# Side-chain replacements in a minibinder against an McjB C-terminal domain-containing protein

The target was the microcin J25-processing protein McjB C-terminal domain-containing protein from Campylobacterota, possibly a single domain of it.

Target sequence: MIQKFKKFTKLSSEEKKLFMEAYYTLGKMRAAILTVSFKRLTRSLEHVAKKKELVKLGEEEMKTAKMVGQAILRASAYTPWESACLAQSLTAQKMLQKRGIPGVFYLGAAKDEESKEKMKAHAWSQCGDAIITGAGGHEEFTVLSVFGWK

Starting binder sequence: SEEDADELVSLFINVIQLREDLRLSKGGKMRARVRQMIDDAFGEVLAHLKAKEGQGKDVLNELPPDTKSIIKKSLDLWIARMQAKGKLPNN

The predicted pose of the binder on its target:
């Protein structure tokens, strides 16, 4: 509790603005997920082959992409709902596309014998060679689709 | 074909999204609506497979083995549930 408050007060002005944008955008993406089909949500995105090389980013673009990812992670800890990894990936896409930073996000699935559905899903996003959102455990998932933005 | 397999995966992703919507939804009417949307989405997956089977195509076998296994298991569970409810024929 106190450590989270102390960390927030040490954020730069830009980091605080990104946090607020991420929080708002997470809420918008959750609402969109609940009201609009996935096909429509991703209509403007390009289906990308899993092995296609990502666009190489400059130093400042990569720094900004990582800051956006950190802002989304921070904001997700404070939402009153569990922030789904899809909402995080769509939020990364919206924030980075607005800034002209290209990237992709992945949808994956894995068998999960312990769940009633016998399956679990995960979404994660990537810019350049960095995973921006959803890094934890993404390697165990079979990639179903890859979506790119410019 | 690759296009048929991509469409199958896209239809199945709608199921995944709607399951997440259900997990996060509150309120009996909203949850019932989302459950119906899940059944409709699974119905589209099944209809796609049956339409391509009628053309002599086995779209599930065009998928990577892990992807096929995940989709087939999920679909088979749903089919069994719908048969138990009398909403799909047994065979």
């Amino acid at each position: 509790m106190i450590q989270k408050f102390k960390k927030f007060t040490k954020l730069s002005s830009e980091e605080k603005k990104l946090f607020m944008e991420a929080y708002y955008t997470l809420g918008k993406m959750r609402a969109a997920i609940l009201t609009v089909s996935f096909k429509r949500l991703t209509r403007s995105l390009e289906h990308v082959a899993k092995k296609k090389e990502l666009v190489k980013l400059g130093e400042e673009e990569m720094k900004t992409a990582k800051m956006v990812g950190q802002a989304i992670l921070r904001a997700s800890a404070y939402t009153p709902w569990e922030s789904a990894c899809l909402a995080q990936s769509l939020t990364a896409q919206k924030m980075l596309q607005k800034r002209g930073i290209p990237g992709v996000f992945y949808l994956g699935a894995a068998k999960d014998e312990e769940s009633k559905e016998k399956m679990k899903a995960h979404a994660w996003s990537q810019c350049g060679d960095a995973i921006i959102t959803g890094a934890g455990g993404h390697e165990e998932f079979t990639v179903l689709s890859v979506f790119g933005w410019k | 074909s690759e296009e048929d397999a991509d469409e199958l995966v896209s239809l199945f992703i709608n199921v995944i999204q709607l399951r997440e919507d259900l997990r996060l939804s509150k309120g009996g009417k909203m949850r019932a609506r989302v459950r119906q949307m899940i059944d409709d989405a699974f119905g589209e997956v099944l209809a796609h497979l049956k339409a391509k089977e009628g053309q002599g195509k086995d779209v599930l076998n065009e998928l990577p083995p892990d992807t096929k296994s995940i989709i087939k298991k999920s679909l088979d569970l749903w089919i069994a549930r719908m048969q138990a409810k009398g909403k799909l024929p047994n065979n």

All structures here were computer models, and every effect on binding was predicted from them rather than measured.

## Step 1: p.Arg23Glu

The replacement p.Arg23Glu, in helix 1 of the binder, was predicted to diminish binding. Arg23 had made no consistent contact with the target, and the variant could not be placed reliably, so contacts did not explain the result. One possibility is that the new negative charge was repelled by the target's nearby Glu82. The starting design remained the current lead.

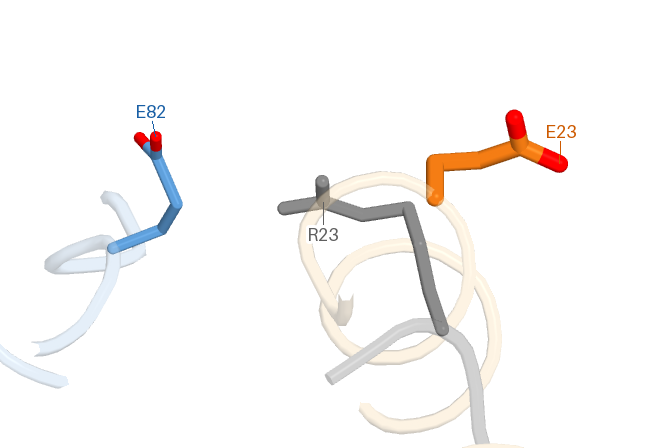
The p.Arg23Glu site with target Glu82; close-ups show the old side chain in gray, the new one in orange and target residues in blue. Here and below, any dashes link polar atoms that lie close in one sampled model; the discussion ignores those that don't recur across predictions.

## Step 2: p.Asp66Tyr

With p.Asp66Tyr, in binder helix 3, predicted affinity was much lower. Asp66 had only grazed the target's Thr142, and the tyrosine variant had no dependable docked arrangement. A large aromatic ring may have been hard to accommodate where a short, charged side chain had sat. The replacement was dropped.

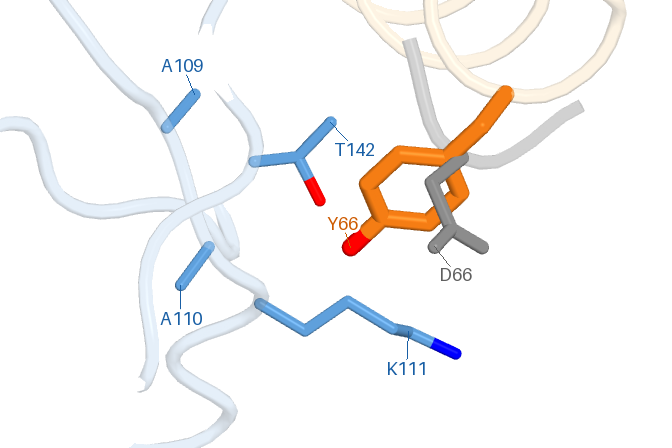
The p.Asp66Tyr site with target Ala109, Ala110, Lys111 and Thr142.

## Step 3: p.Phe12Gly

In binder helix 1, p.Phe12Gly was predicted to be very harmful. Phe12 had rested against the target's Met119, a favorable pairing of an aromatic ring with a sulfur-containing side chain. With glycine, the binder's position became uncertain. Removing the side chain probably cost hydrophobic contact, and glycine's flexibility may also have weakened the helix. Phe12 was kept.

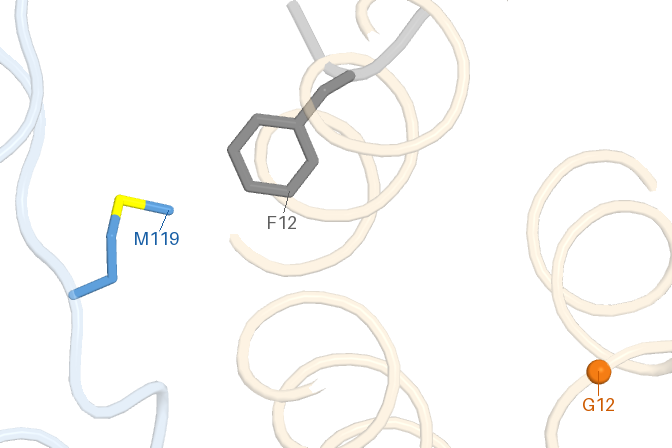
The p.Phe12Gly variant laid onto the earlier design's pose, with target Met119.

## Step 4: p.Phe12Ile

At the same binder position, p.Phe12Ile lowered predicted affinity relative to the current lead. The modelled complex was too uncertain to show whether isoleucine still reached target Met119. The loss was smaller than with glycine, suggesting that some hydrophobic bulk helped but could not match the reach and flat face of the ring. The current lead was unchanged.

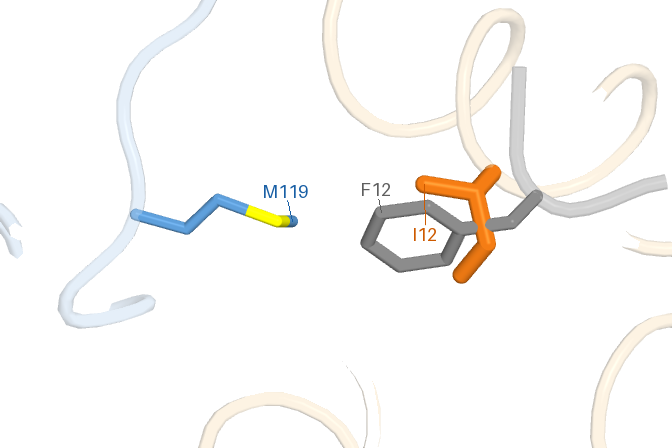
The p.Phe12Ile site beside target Met119.

## Step 5: p.Ile16Leu

The replacement p.Ile16Leu, one turn further along binder helix 1, was predicted to be harmless but brought no gain. Leucine lay against the target's Met119 and Ala121, just as isoleucine had. This nonpolar patch of strand apparently accepted either branching pattern when size and hydrophobicity were preserved. Ile16 stayed.

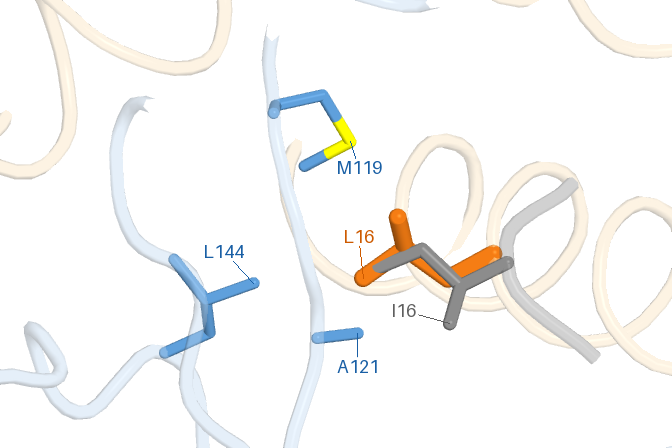
The p.Ile16Leu site with target Met119, Ala121 and Leu144.

## Step 6: p.Gln17Phe

Predicted affinity was higher with p.Gln17Phe, in binder helix 1. Glutamine had leaned on the target's Ile33, whereas phenylalanine settled among target Leu86, Leu107, Ala121, His122 and Ala123. These mostly nonpolar surroundings offered little to an amide, and the ring probably helped by burying more hydrophobic surface. The variant became the current lead, carrying Phe17 forward.

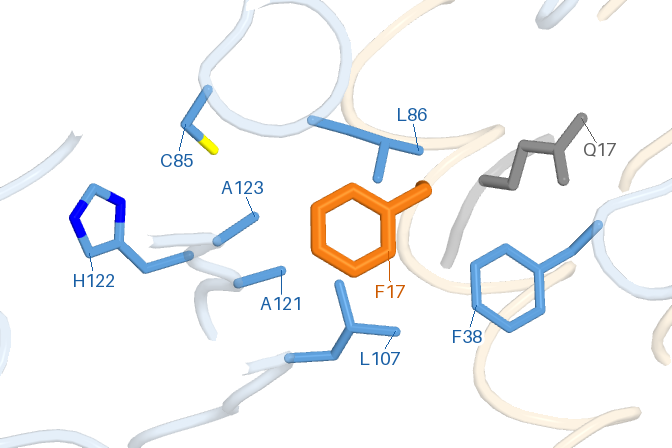
The p.Gln17Phe site with target Phe38, Cys85, Leu86, Leu107, Ala121, His122 and Ala123.

## Step 7: p.Ile16Thr

Next to the binder's new phenylalanine, p.Ile16Thr was predicted to diminish binding. Threonine kept the contact with target Met119 but no longer reached Ala121. Elsewhere, binder Phe12 parted from target Leu144 and binder Ile70 from target Thr142, although binder Ser69 gained a hydrogen bond to target Lys111. Since leucine had been tolerated, threonine was probably too small or too polar for the patch. It was not retained.

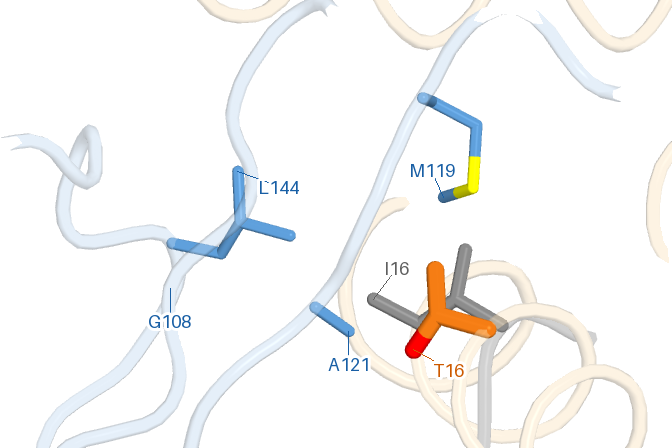
The p.Ile16Thr site with target Gly108, Met119, Ala121 and Leu144.

## Step 8: p.Ile13Met

Introducing p.Ile13Met into binder helix 1 gave lower predicted affinity. Isoleucine had fitted against the target's Phe38, Leu107 and Leu144, while methionine held only the leucines. Binder Phe12 and Ile70 again lost touch with target Leu144 and Thr142, respectively, and a new hydrogen bond from binder Arg33 to the backbone of target Leu34 did not appear to compensate. A compact, branched side chain seemed to fill this site better than a flexible, linear one. Ile13 remained.

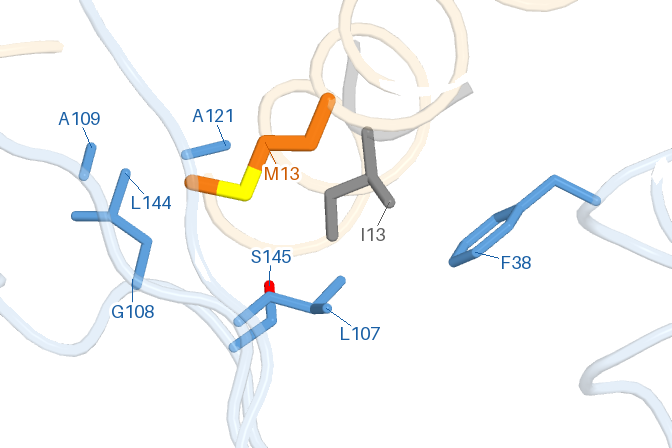
The p.Ile13Met site with target residues including Phe38, Leu107, Leu144 and Ser145.

## Step 9: p.Lys73Arg

In binder helix 3, p.Lys73Arg left predicted affinity about the same. Arginine preserved lysine's salt bridge with target Glu113 and its contact with Lys118, but brought positive charge close to target Lys111. Binder Phe17 shifted from target Ala121, His122 and Ala123 toward Phe38, binder Asp21 met target Ile33, and binder Ser69 hydrogen-bonded to Lys111. These gains and losses may have cancelled out, and the current lead stood.

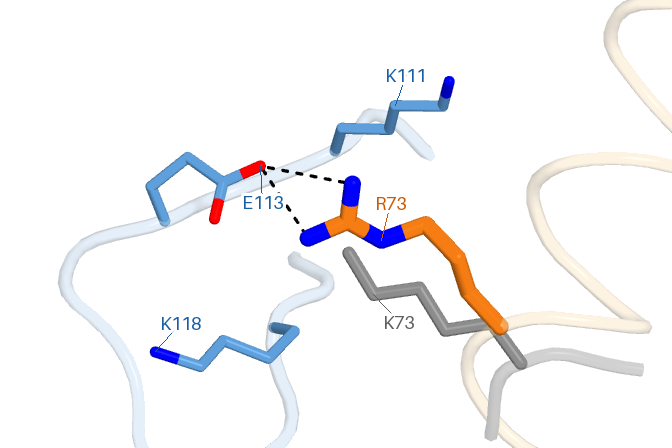
The p.Lys73Arg site with target Lys111, Glu113 and Lys118.

## Step 10: p.Asp66Leu

The replacement p.Asp66Leu, in binder helix 3, was predicted to be harmful. Leucine made fuller contact with target Thr142 than aspartate had, so the contacts did not account for the loss. Together with the tyrosine result, this suggested that the position preferred a small polar residue, or the negative charge itself, to added bulk. Asp66 was kept.

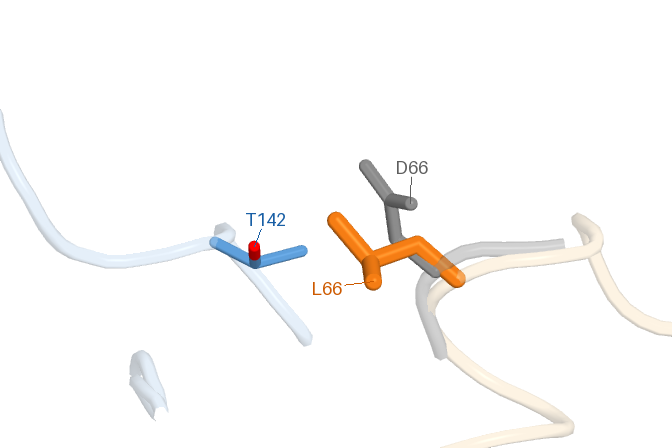
The p.Asp66Leu site beside target Thr142.

## Step 11: p.Ser10Gly

Predicted binding was essentially unchanged by p.Ser10Gly, in binder helix 1. Serine had only brushed the target's Phe38 and Lys39, and glycine stayed marginally in touch with Phe38. Unlike the binder's Phe12, this side chain seemed to contribute little that could be lost. The replacement was not carried forward.

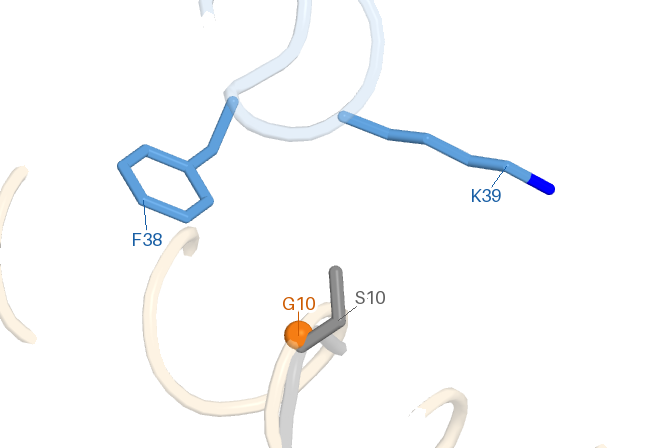
The p.Ser10Gly site with target Phe38 and Lys39.

## Step 12: p.Lys73Gln

In binder helix 3, p.Lys73Gln was predicted to boost binding. The salt bridge with target Glu113 disappeared. Glutamine instead lay along target Lys111 and hydrogen-bonded both to it and to the backbone of Lys118. Between these lysines, a neutral amide that can donate and accept hydrogen bonds probably fitted better than the positive charge of either lysine or arginine.

Contacts along helix 1 changed as well and may have contributed. Binder Phe17 moved away from target Leu107 and Ala121 toward Ile33, Phe38 and Leu41, and binder Ile16 also left Ala121. This variant, with Phe17 and Gln73, became the current lead.

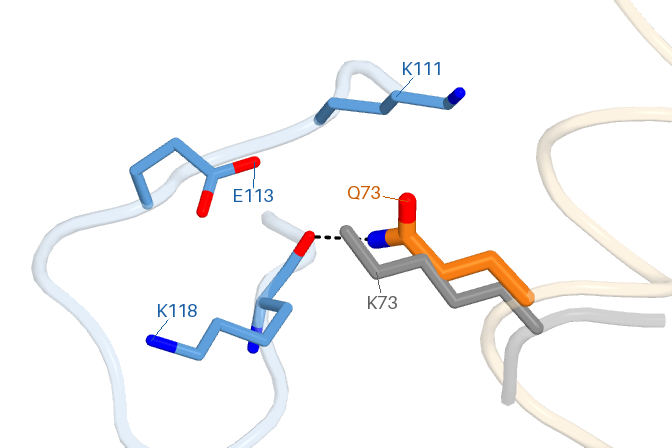
The p.Lys73Gln site with target Lys111, Glu113 and Lys118.

## Step 13: p.Ser10Glu

With p.Ser10Glu, in binder helix 1, predicted affinity stayed roughly level. Serine had no persistent target contact in the current lead, whereas glutamate reached target His47 and formed a hydrogen bond with it. A polar contact at the rim of an interface competes with water, which may be why this one added no clear benefit. Ser10 remained.

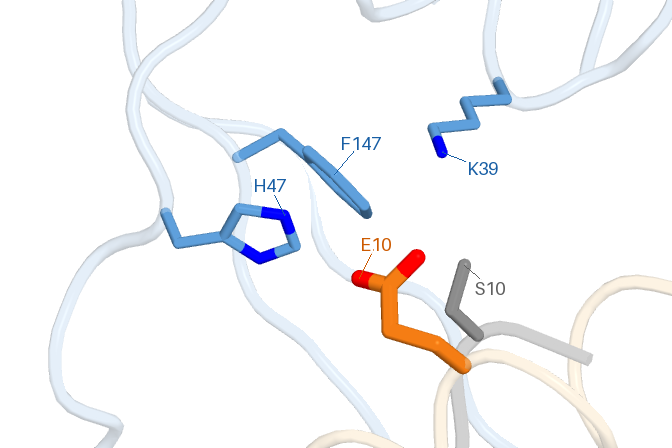
The p.Ser10Glu site with target Lys39, His47 and Phe147.

## Step 14: p.Ile16Glu

Predicted affinity was lower after p.Ile16Glu, in binder helix 1. Isoleucine had sat firmly against target Met119, but glutamate merely skimmed Met119 and Ala121. Binder Phe17 swung back from target Ile33, Phe38 and Leu41 to Leu107 and Ala121, while binder Asn14 picked up Phe38. As with threonine, the likely problem was a polar group facing a nonpolar surface, here with the added cost of stripping water from a charge. Ile16 was retained.

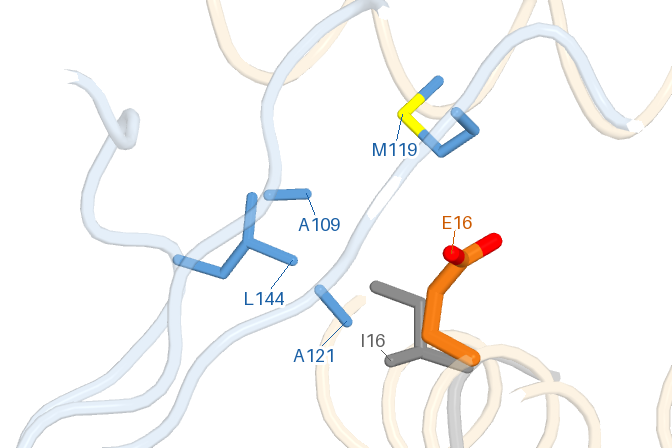
The p.Ile16Glu site with target Ala109, Met119, Ala121 and Leu144.

## Step 15: p.Asp21Arg

The charge reversal p.Asp21Arg, in binder helix 1, gave much higher predicted affinity. Aspartate had simply rested against target Leu34. Arginine kept that contact and added hydrogen bonds to the backbone of target Ile33, Leu34 and Val36. Met30, in binder helix 2, also came to lie against Leu34.

Here a target helix ended and turned into a loop. Such helix ends expose backbone carbonyl oxygens, which suit a long, positively charged hydrogen-bond donor far more than a short acid. Arginine probably capped this one. The variant became the current lead, adding Arg21 to Phe17 and Gln73.

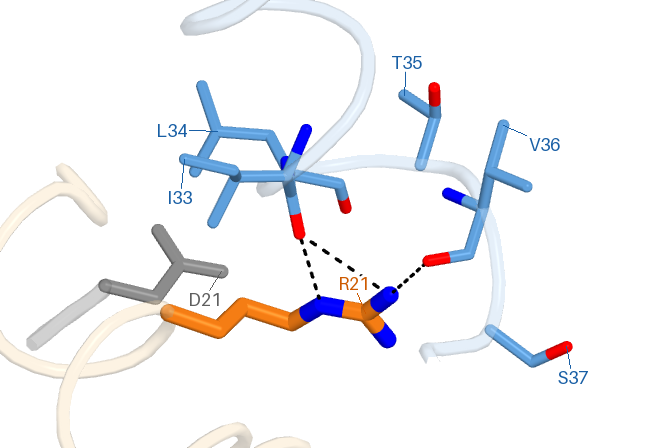
The p.Asp21Arg site with target Ile33, Leu34, Thr35, Val36 and Ser37.

## Step 16: p.Arg19Lys

The replacement p.Arg19Lys, in binder helix 1, was predicted to be neither helpful nor harmful. Arginine had lain alongside target Glu117. In the variant, lysine formed a salt bridge with that residue, as did binder Arg81. Ion pairs on a loop may gain little over their interactions with water, which could explain the flat result. The current lead kept Arg19.

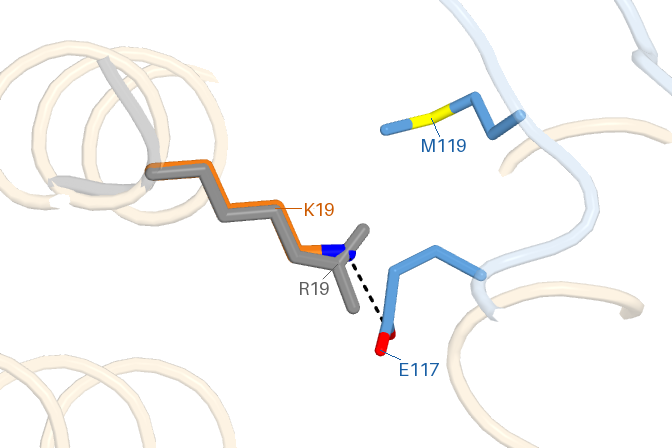
The p.Arg19Lys site with target Glu117 and Met119.

## Step 17: p.Arg81Lys

In binder helix 3, p.Arg81Lys made no clear difference to predicted affinity. Arginine's hydrogen bond to the backbone of target Lys116 was lost, and lysine found no lasting partner. Binder Arg23 also lost a salt bridge with target Glu82, while binder Gln73 regained a hydrogen bond to target Lys111 that was absent in the current lead. These polar contacts appeared to be either minor or interchangeable. Arg81 stayed.

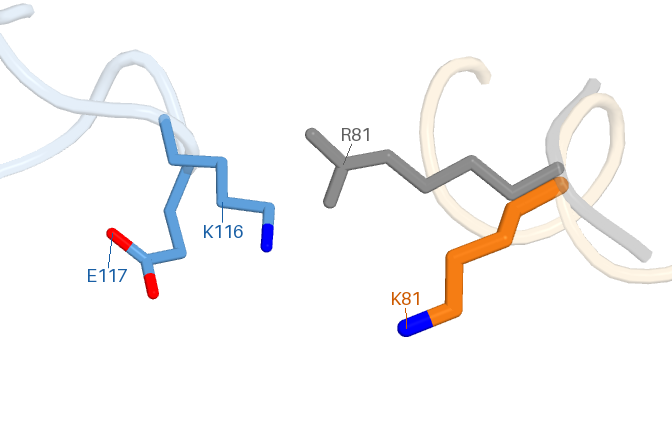
The p.Arg81Lys site with target Lys116 and Glu117.

## The resulting design: p.Gln17Phe, p.Asp21Arg and p.Lys73Gln

The best design overall was the one from step 15, combining p.Gln17Phe, p.Asp21Arg and p.Lys73Gln. Its predicted affinity was much higher than that of the starting binder, and its interface was modelled with confidence.

Final binder sequence: SEEDADELVSLFINVIFLRERLRLSKGGKMRARVRQMIDDAFGEVLAHLKAKEGQGKDVLNELPPDTKSIIKQSLDLWIARMQAKGKLPNN

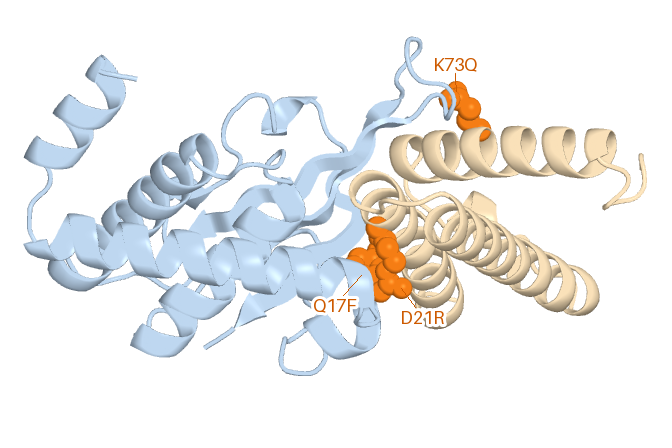
The whole final complex, with the target in pale blue, the binder in pale orange and the side chains that differ from the start as orange spheres.

## What the predictions favored against this target

The predictions favored a hydrophobic face on binder helix 1. Position 12 did best with an aromatic ring against target Met119 and Leu144, and position 13 with branched isoleucine against target Phe38 and Leu144. Position 16 took either isoleucine or leucine against Met119. At position 17, phenylalanine was preferred to glutamine and finished among target Ile33, Ser37, Phe38, Leu41 and Leu86, though its partners varied between models. Binder Val9 and Ile70 extended this face but were not varied.

Around that core, the favored polar side chains reached the target's backbone. Arginine at binder position 21, at the target helix end near Leu34, gave the largest predicted gain. Neutral glutamine at binder position 73 suited the space between target Lys111 and Lys118. Binder positions 10, 19 and 81 tolerated the replacements tried, and an extra hydrogen bond or salt bridge at the rim did not by itself raise predicted affinity.

The predictions argued against removing the ring at binder position 12, using methionine at 13, placing polar or charged residues at 16, reversing the charge at 23, and exchanging Asp66 for a bulky hydrophobic or aromatic side chain.